Side-chain substitutions in a minibinder against 4a-hydroxytetrahydrobiopterin dehydratase

The surface covered by the binder comprised a helix, an acidic loop and the adjoining β-strands of 4a-hydroxytetrahydrobiopterin dehydratase from Chloroflexota. Every structure and binding effect described here was predicted by computation, not measured.

The target sequence was: MEELANQKCVACDRGAPKADDGLIHQFLQTSDDWDLVKEDDIPKLMRIYKFNNFKSALEFSNLIGDMAEEEGHHPLIITEWGKVTIKWWTHKIKNLHLNDLIAAAKTENLYINVSQ

The starting design, a 94-residue minibinder, was: NKLSFDYEEDDDGRIYLKIEKGDNVVYGELEPDPEKDNMYNARLRKFRRKDGDDDDDDFVYEEEEQLILPDFPDLDKLIAKVVRKAKRYFDIDQ

In silico complex, binder last:
């Protein structure tokens, strides 16, 4: 959803509500390369990005890191030769928060911009 | 080294999927959600055949992924989606 990428992440505490299920499902319907995965009963938004070498993968990872610092919300980034795995979830609630959808959408826009 | 897959559905609507390419084997168990229509909870488990022998018990368990798959009323589309995700997650298509 392009409107998600224009939103700003907000402060989140342990009492924050989980992301709306309808919004999660809508995001997944419009973003085929993103997946809802479950690890240790914690739902996470995940995407794998492929690259031709380690340098490009690391450069993309740093772009995500810069965005995460700006938003105050941080993902798991796994950088390998030719591959970056990104996982968004909110640790304090052990679940998905609206911030995770916002961040996933911003991650996607960063990728689109560097692949043009 | 062509990728092949097969699946079967049991009486409860659970789907058992097997994906093969070379020495890589992925078993998928797709369970329909008991409350939400057309939603599946999938567990994908990757094994690798150790010595290339095609009928022995030398499989090495390598990794697992669990997926939540909402809104899949069409079984063929569900299976195609899961096969596509397995190829990407486990690098079995290079």

In the starting model, binder Gln66 and Ile68 lay in a strand that formed backbone hydrogen bonds with target Lys38 and Leu36, respectively. Binder Pro70 rested against His25 and Leu28 of the target helix. From the binder's own helix, Lys81, Arg84 and Lys85 formed salt bridges with target Asp32 or Asp35. Each mutant was made from, and compared with, the best design up to that point, termed the parent. All substitutions were in the binder.

Leu69→Pro was strongly disfavored by the calculation. Leu69 had made no lasting contact with the target, yet the mutant could not be placed reliably. Proline lacks an amide hydrogen and restricts the backbone, so it may have distorted the strand between binder Ile68 and Pro70.

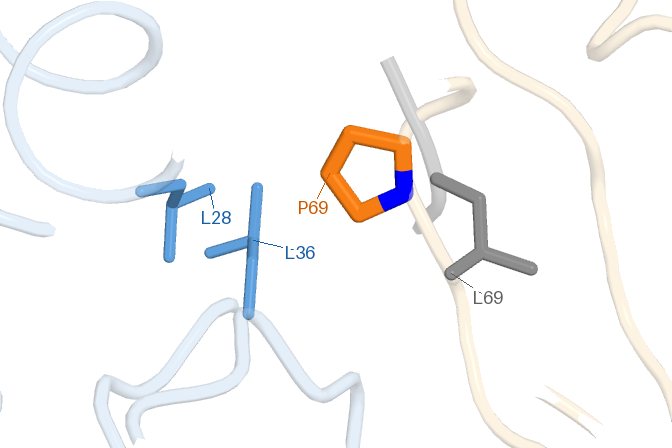
Leu69→Pro is shown with the old side chain in gray, the new one in orange, and target Leu28 and Leu36 in blue. Here and below, any dashes link polar atoms that lie close in one sampled model; the text goes by what most predictions agree on, which may be fewer bonds.

Lys36→Arg was predicted to improve binding. At this loop position, arginine kept the salt bridge to target Asp21 and also packed against it, perhaps through its broader charged group. Nearby, binder Asn38 gained a backbone hydrogen bond to target His25, and binder Met39 settled against target Ile24 and His25, although binder Asp91 lost its salt bridges. This mutant became the parent.

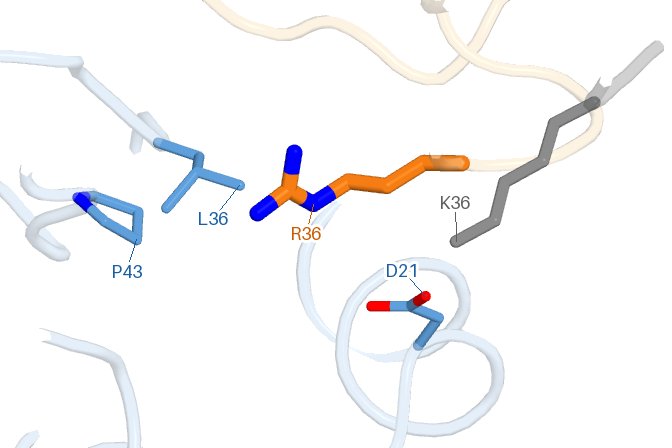
Lys36→Arg is shown with target Asp21, Leu36 and Pro43.

Ile68→Ala/Arg84→Ala was predicted to impair binding severely. The parent's Ile68 had packed against target Leu36, and its Arg84 had paired with target Asp32. With both side chains shortened, no dependable complex emerged. Either the lost packing or the lost charge could have been responsible.

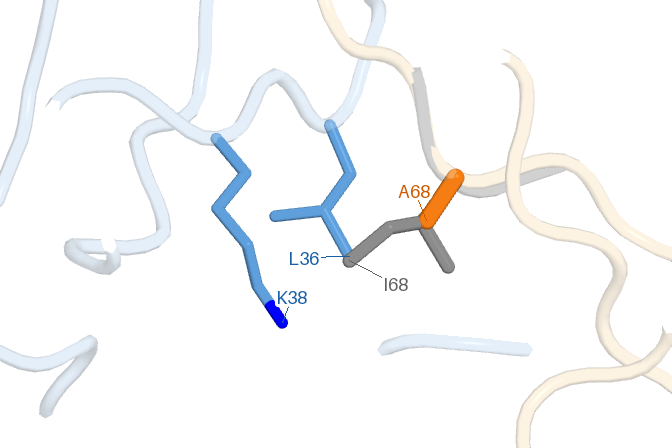
Ile68→Ala is shown with target Leu36 and Lys38.

The calculation disfavored Arg36→Val/Asp91→Tyr. Valine still touched target Asp21 but could not form arginine's salt bridge. Tyrosine hydrogen-bonded to target Lys83 from a loop position that had no stable contact in the parent. Removing the arginine was a plausible cost, though its effect was not isolated.

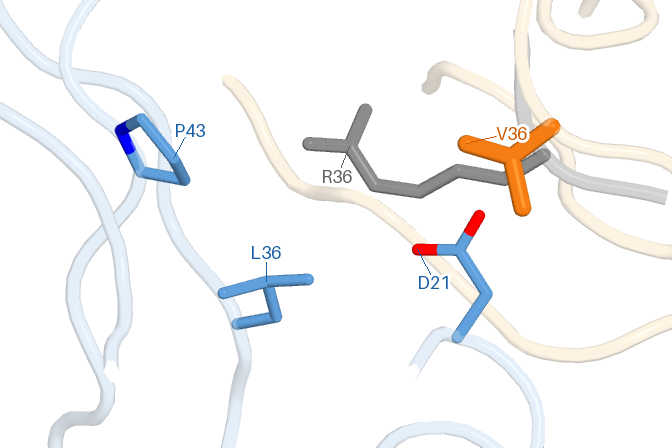
Arg36→Val is shown with target Asp21, Leu36 and Pro43.

For Pro70→Lys, a large impairment of binding was predicted. The proline ring had nestled against His25, Leu28 and Gln29 of the target helix, whereas the lysine mutant had no well-defined bound arrangement. A long, charged side chain was probably a poor replacement for a compact, nonpolar ring.

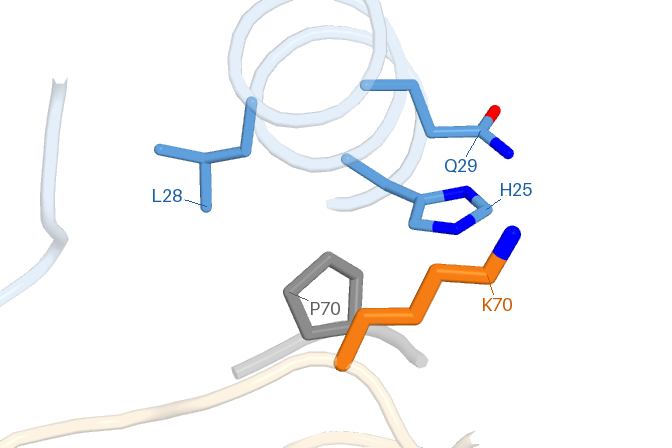
Pro70→Lys is shown with target His25, Leu28 and Gln29.

Pro70→Ser/Tyr89→Glu was disfavored by the calculation. Serine only grazed the helix that proline had covered. Binder Tyr89 had hydrogen-bonded to target Asp35 and packed against it and target Met46 and Ile48; glutamate instead put a negative charge beside that aspartate. Binder Lys85 and Arg88 also lost bonds to the acidic loop, so both substitutions may have contributed.

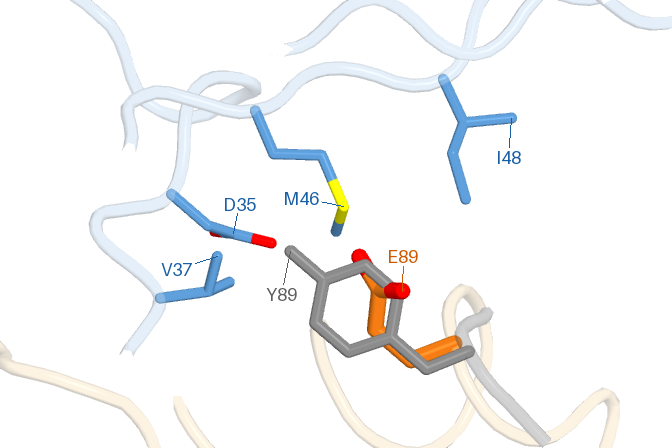
Tyr89→Glu is shown with target Asp35, Val37, Met46 and Ile48.

Pro70→Ser/Arg88→Phe was predicted to impair binding. Serine again made little contact with the target helix. On the binder helix, phenylalanine exchanged arginine's salt bridges with target Asp33 and Asp35 for packing against target Ile48. The recurrence of serine in disfavored mutants pointed to position 70, but the lost charge may also have mattered.

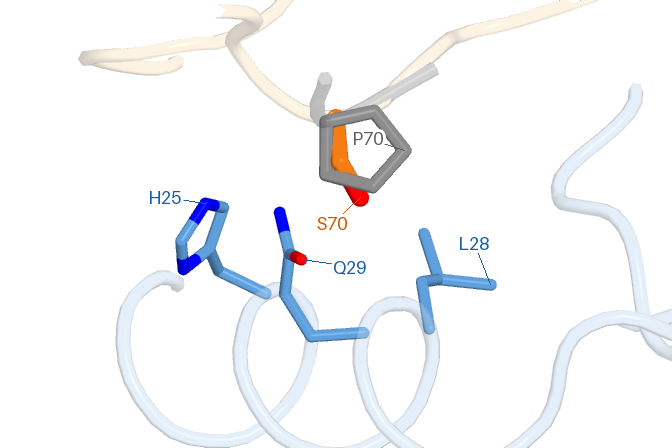
Pro70→Ser is shown with target His25, Leu28 and Gln29.

Glu35→Tyr/Leu67→Phe left predicted binding essentially unchanged. In the binder loop, tyrosine scarcely reached target Asp21, like the glutamate before it. In the strand, phenylalanine lay against target Val37 as leucine had. Neither aromatic ring found a new partner, and the parent was retained.

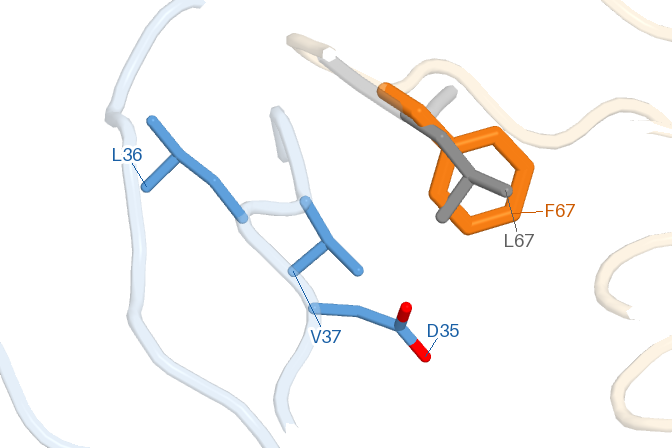
Leu67→Phe is shown with target Asp35, Leu36 and Val37.

The calculation disfavored Asn38→Leu/Leu67→Ser. Binder residue 38 lost its backbone hydrogen bond to target His25, while serine maintained contact with target Val37. Binder Gln66 also lost its backbone pairing with target Lys38. A loosened strand may have outweighed the hydrogen bonds gained by binder Asp71 and Lys81.

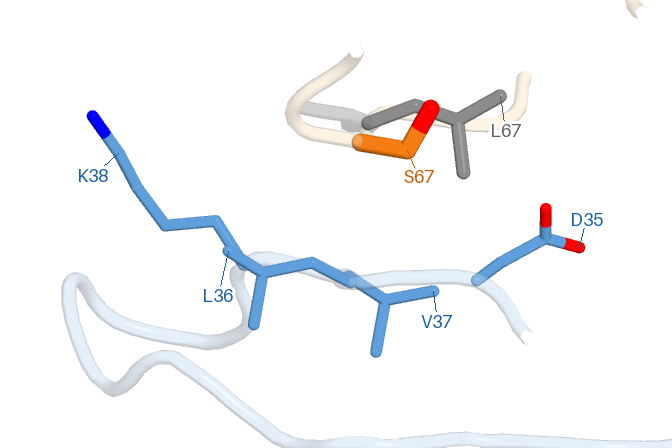
Leu67→Ser is shown with target Asp35, Leu36, Val37 and Lys38.

Met39→Phe/Gln66→Ile was favored by the calculation. From its strand, phenylalanine kept methionine's contacts with target Ile24 and His25 and extended to target Asp21. Isoleucine preserved the backbone pairing with target Lys38 and added packing against it, as did binder Ile68, while binder Arg36 lost its salt bridge. Broader cover of the helix and isoleucine's preference for strands could both have helped. The pair was carried forward.

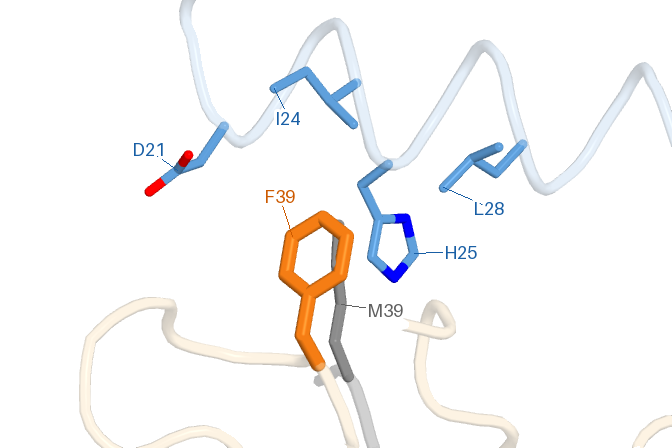
Met39→Phe is shown with target Asp21, Ile24, His25 and Leu28.

Pro70→Gln was predicted to impair binding greatly. Glutamine touched and hydrogen-bonded to target His25 but gave up proline's contacts with target Leu28 and Gln29. Binder Asn38 and Asp71 also lost their hydrogen bonds to that histidine. The new polar contact apparently could not replace the fit of the ring.

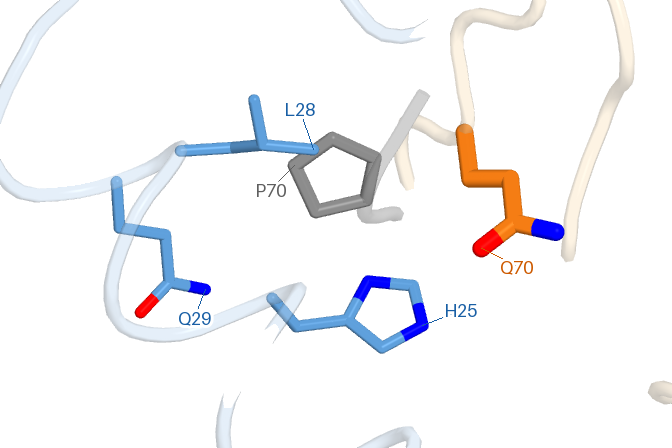
Pro70→Gln is shown with target His25, Leu28 and Gln29.

Leu67→Trp was neutral in the calculation. In this parent, leucine only brushed target Leu36 and Val37, whereas tryptophan packed against the valine. The added contact brought no evident benefit, suggesting that bulk mattered little here, and the substitution was not kept.

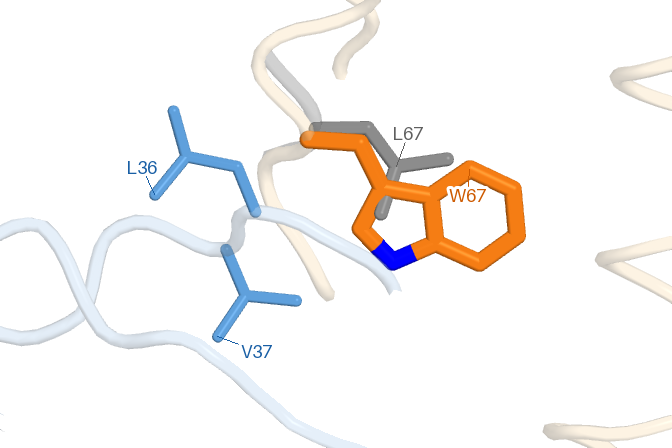
Leu67→Trp is shown with target Leu36 and Val37.

Asp71→Leu/Tyr89→Asn was predicted to improve binding. Leucine, in the loop after the pairing strand, lost the hydrogen bonds that aspartate had made to target His25 and Gln29. Asparagine kept tyrosine's hydrogen bond to target Asp35 but none of its packing. Meanwhile, binder Glu65 left the vicinity of target Glu39 to lie against target Val37, near the similarly charged Asp35, and binder Leu67 came to rest on that aspartate. These contacts did not readily explain the gain. Both substitutions passed into the new parent.

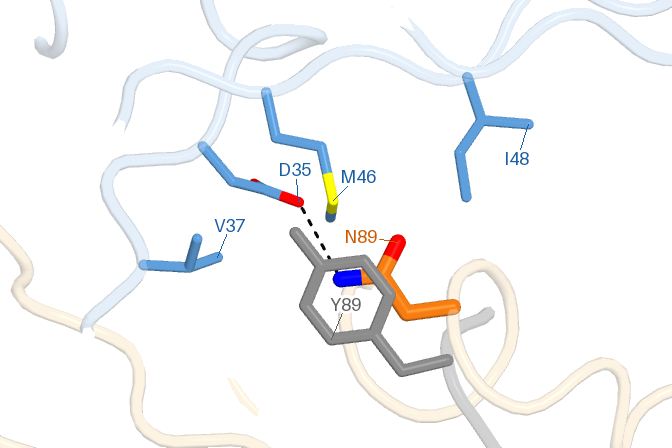
Tyr89→Asn is shown with target Asp35, Val37, Met46 and Ile48.

The calculation heavily disfavored Leu67→Trp/Leu69→Pro. In the parent, Leu67 touched target Asp35 and Leu69 had no persistent partner; the mutant yielded no trustworthy complex. Because tryptophan alone had been neutral and proline alone strongly disfavored in earlier parents, proline was the likelier cause.

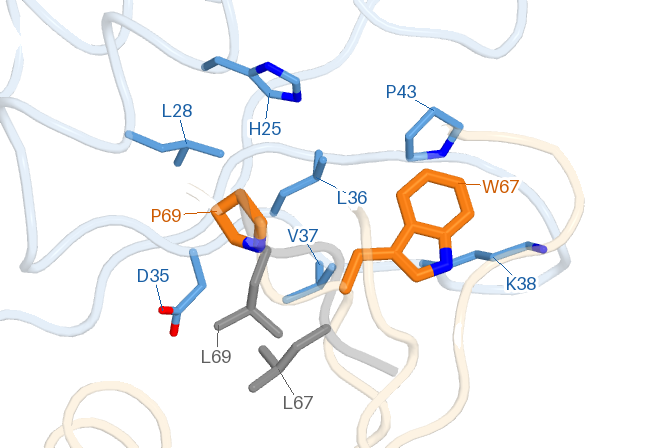
Leu67→Trp/Leu69→Pro is shown with target residues including His25, Leu28, Asp35, Leu36 and Val37.

Asn38→Leu/Leu69→Pro was predicted to impair binding. Leucine packed against target His25, which asparagine had hardly reached, and the previously disengaged position 69 now met target His25, Leu28 and Gln29. However, binder Ile66 lost its backbone bond to target Lys38, and binder Glu65 left target Val37. The new proline seemed to occupy the usual site of binder Pro70 at the expense of strand pairing.

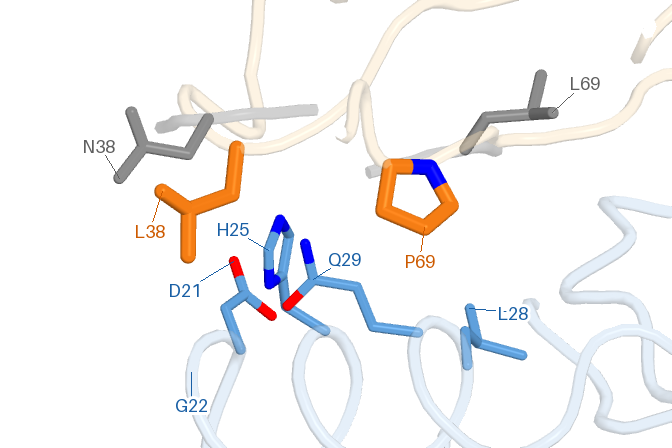
Asn38→Leu/Leu69→Pro is shown with target Asp21, Gly22, His25, Leu28 and Gln29.

Glu65→Asp was strongly disfavored by the calculation. Glutamate had packed against target Val37 despite the nearby negative charge of target Asp35, whereas aspartate made no sustained contact. The two differ by a single methylene and carry the same charge, so shorter reach, or aspartate's weaker preference for strands, probably accounted for the result.

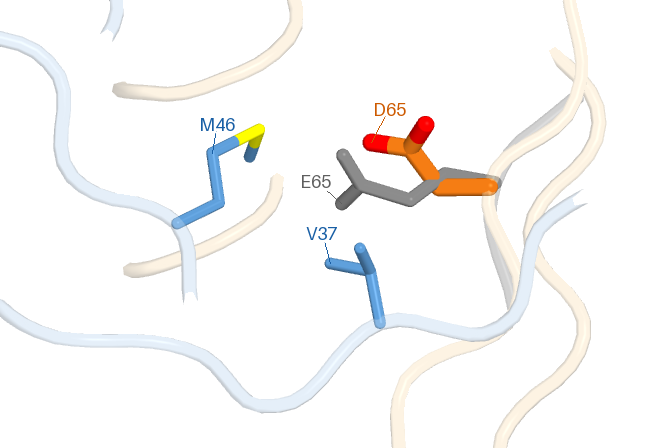
Glu65→Asp is shown with target Val37 and Met46.

Arg36→Met/Asn89→Leu made no appreciable difference to predicted binding. Methionine lay against target Asp21 much as arginine had, the salt bridge being already absent from this parent. Leucine lost the hydrogen bond to target Asp35, while binder Lys85 gained a salt bridge with target Asp32 and binder Glu65 lost its packing against target Val37. Gains and losses may have balanced, and the parent stood.

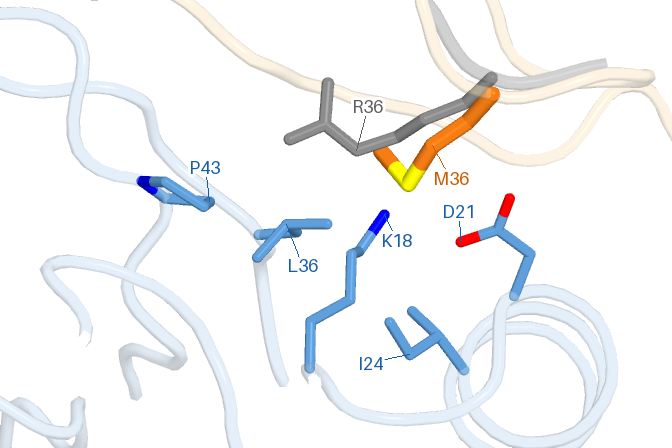
Arg36→Met is shown with target Lys18, Asp21, Ile24, Leu36 and Pro43.

The best design overall carried Lys36→Arg/Met39→Phe/Gln66→Ile/Asp71→Leu/Tyr89→Asn. It was strongly favored over the starting design by the calculation, and its interface was modelled with confidence.

Its sequence was: NKLSFDYEEDDDGRIYLKIEKGDNVVYGELEPDPERDNFYNARLRKFRRKDGDDDDDDFVYEEEEILILPLFPDLDKLIAKVVRKAKRNFDIDQ

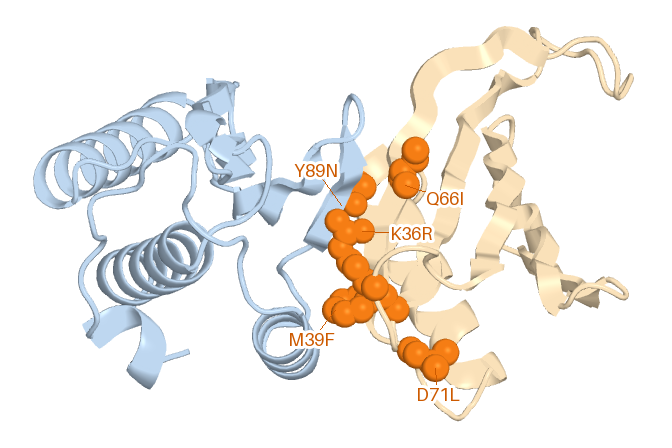
The whole final complex is shown with the target in pale blue, the binder in pale orange, and the side chains that differ from the starting design as orange spheres.

Taken together, the predictions favored a binder that paired a strand with target Leu36 and Lys38, with isoleucine at binder positions 66 and 68 supplying both backbone hydrogen bonds and packing. Against the target helix they favored the compact ring of Pro70 and, in combination with Ile66, an aromatic side chain at position 39. Arginine was preferred to lysine at binder position 36, beside target Asp21, although its salt bridge later proved dispensable and methionine was tolerated in a double mutant. Glutamate was much preferred to aspartate at position 65, though its contact with target Val37 was not always needed.

Opposite target Asp32, Asp33 and Asp35, the favored designs kept positive side chains at binder positions 81, 84, 85 and 88. Position 89 did not require an aromatic ring, and asparagine there was favored jointly with leucine at position 71. Larger side chains at position 67 offered no predicted advantage. The calculations argued most clearly against placing proline at position 69 and against replacing Pro70 with a polar or charged residue. On the weaker evidence of double mutants, they also argued against shortening Ile68, removing the charge of Arg84 or Arg88, and setting an acidic residue at position 89 beside target Asp35.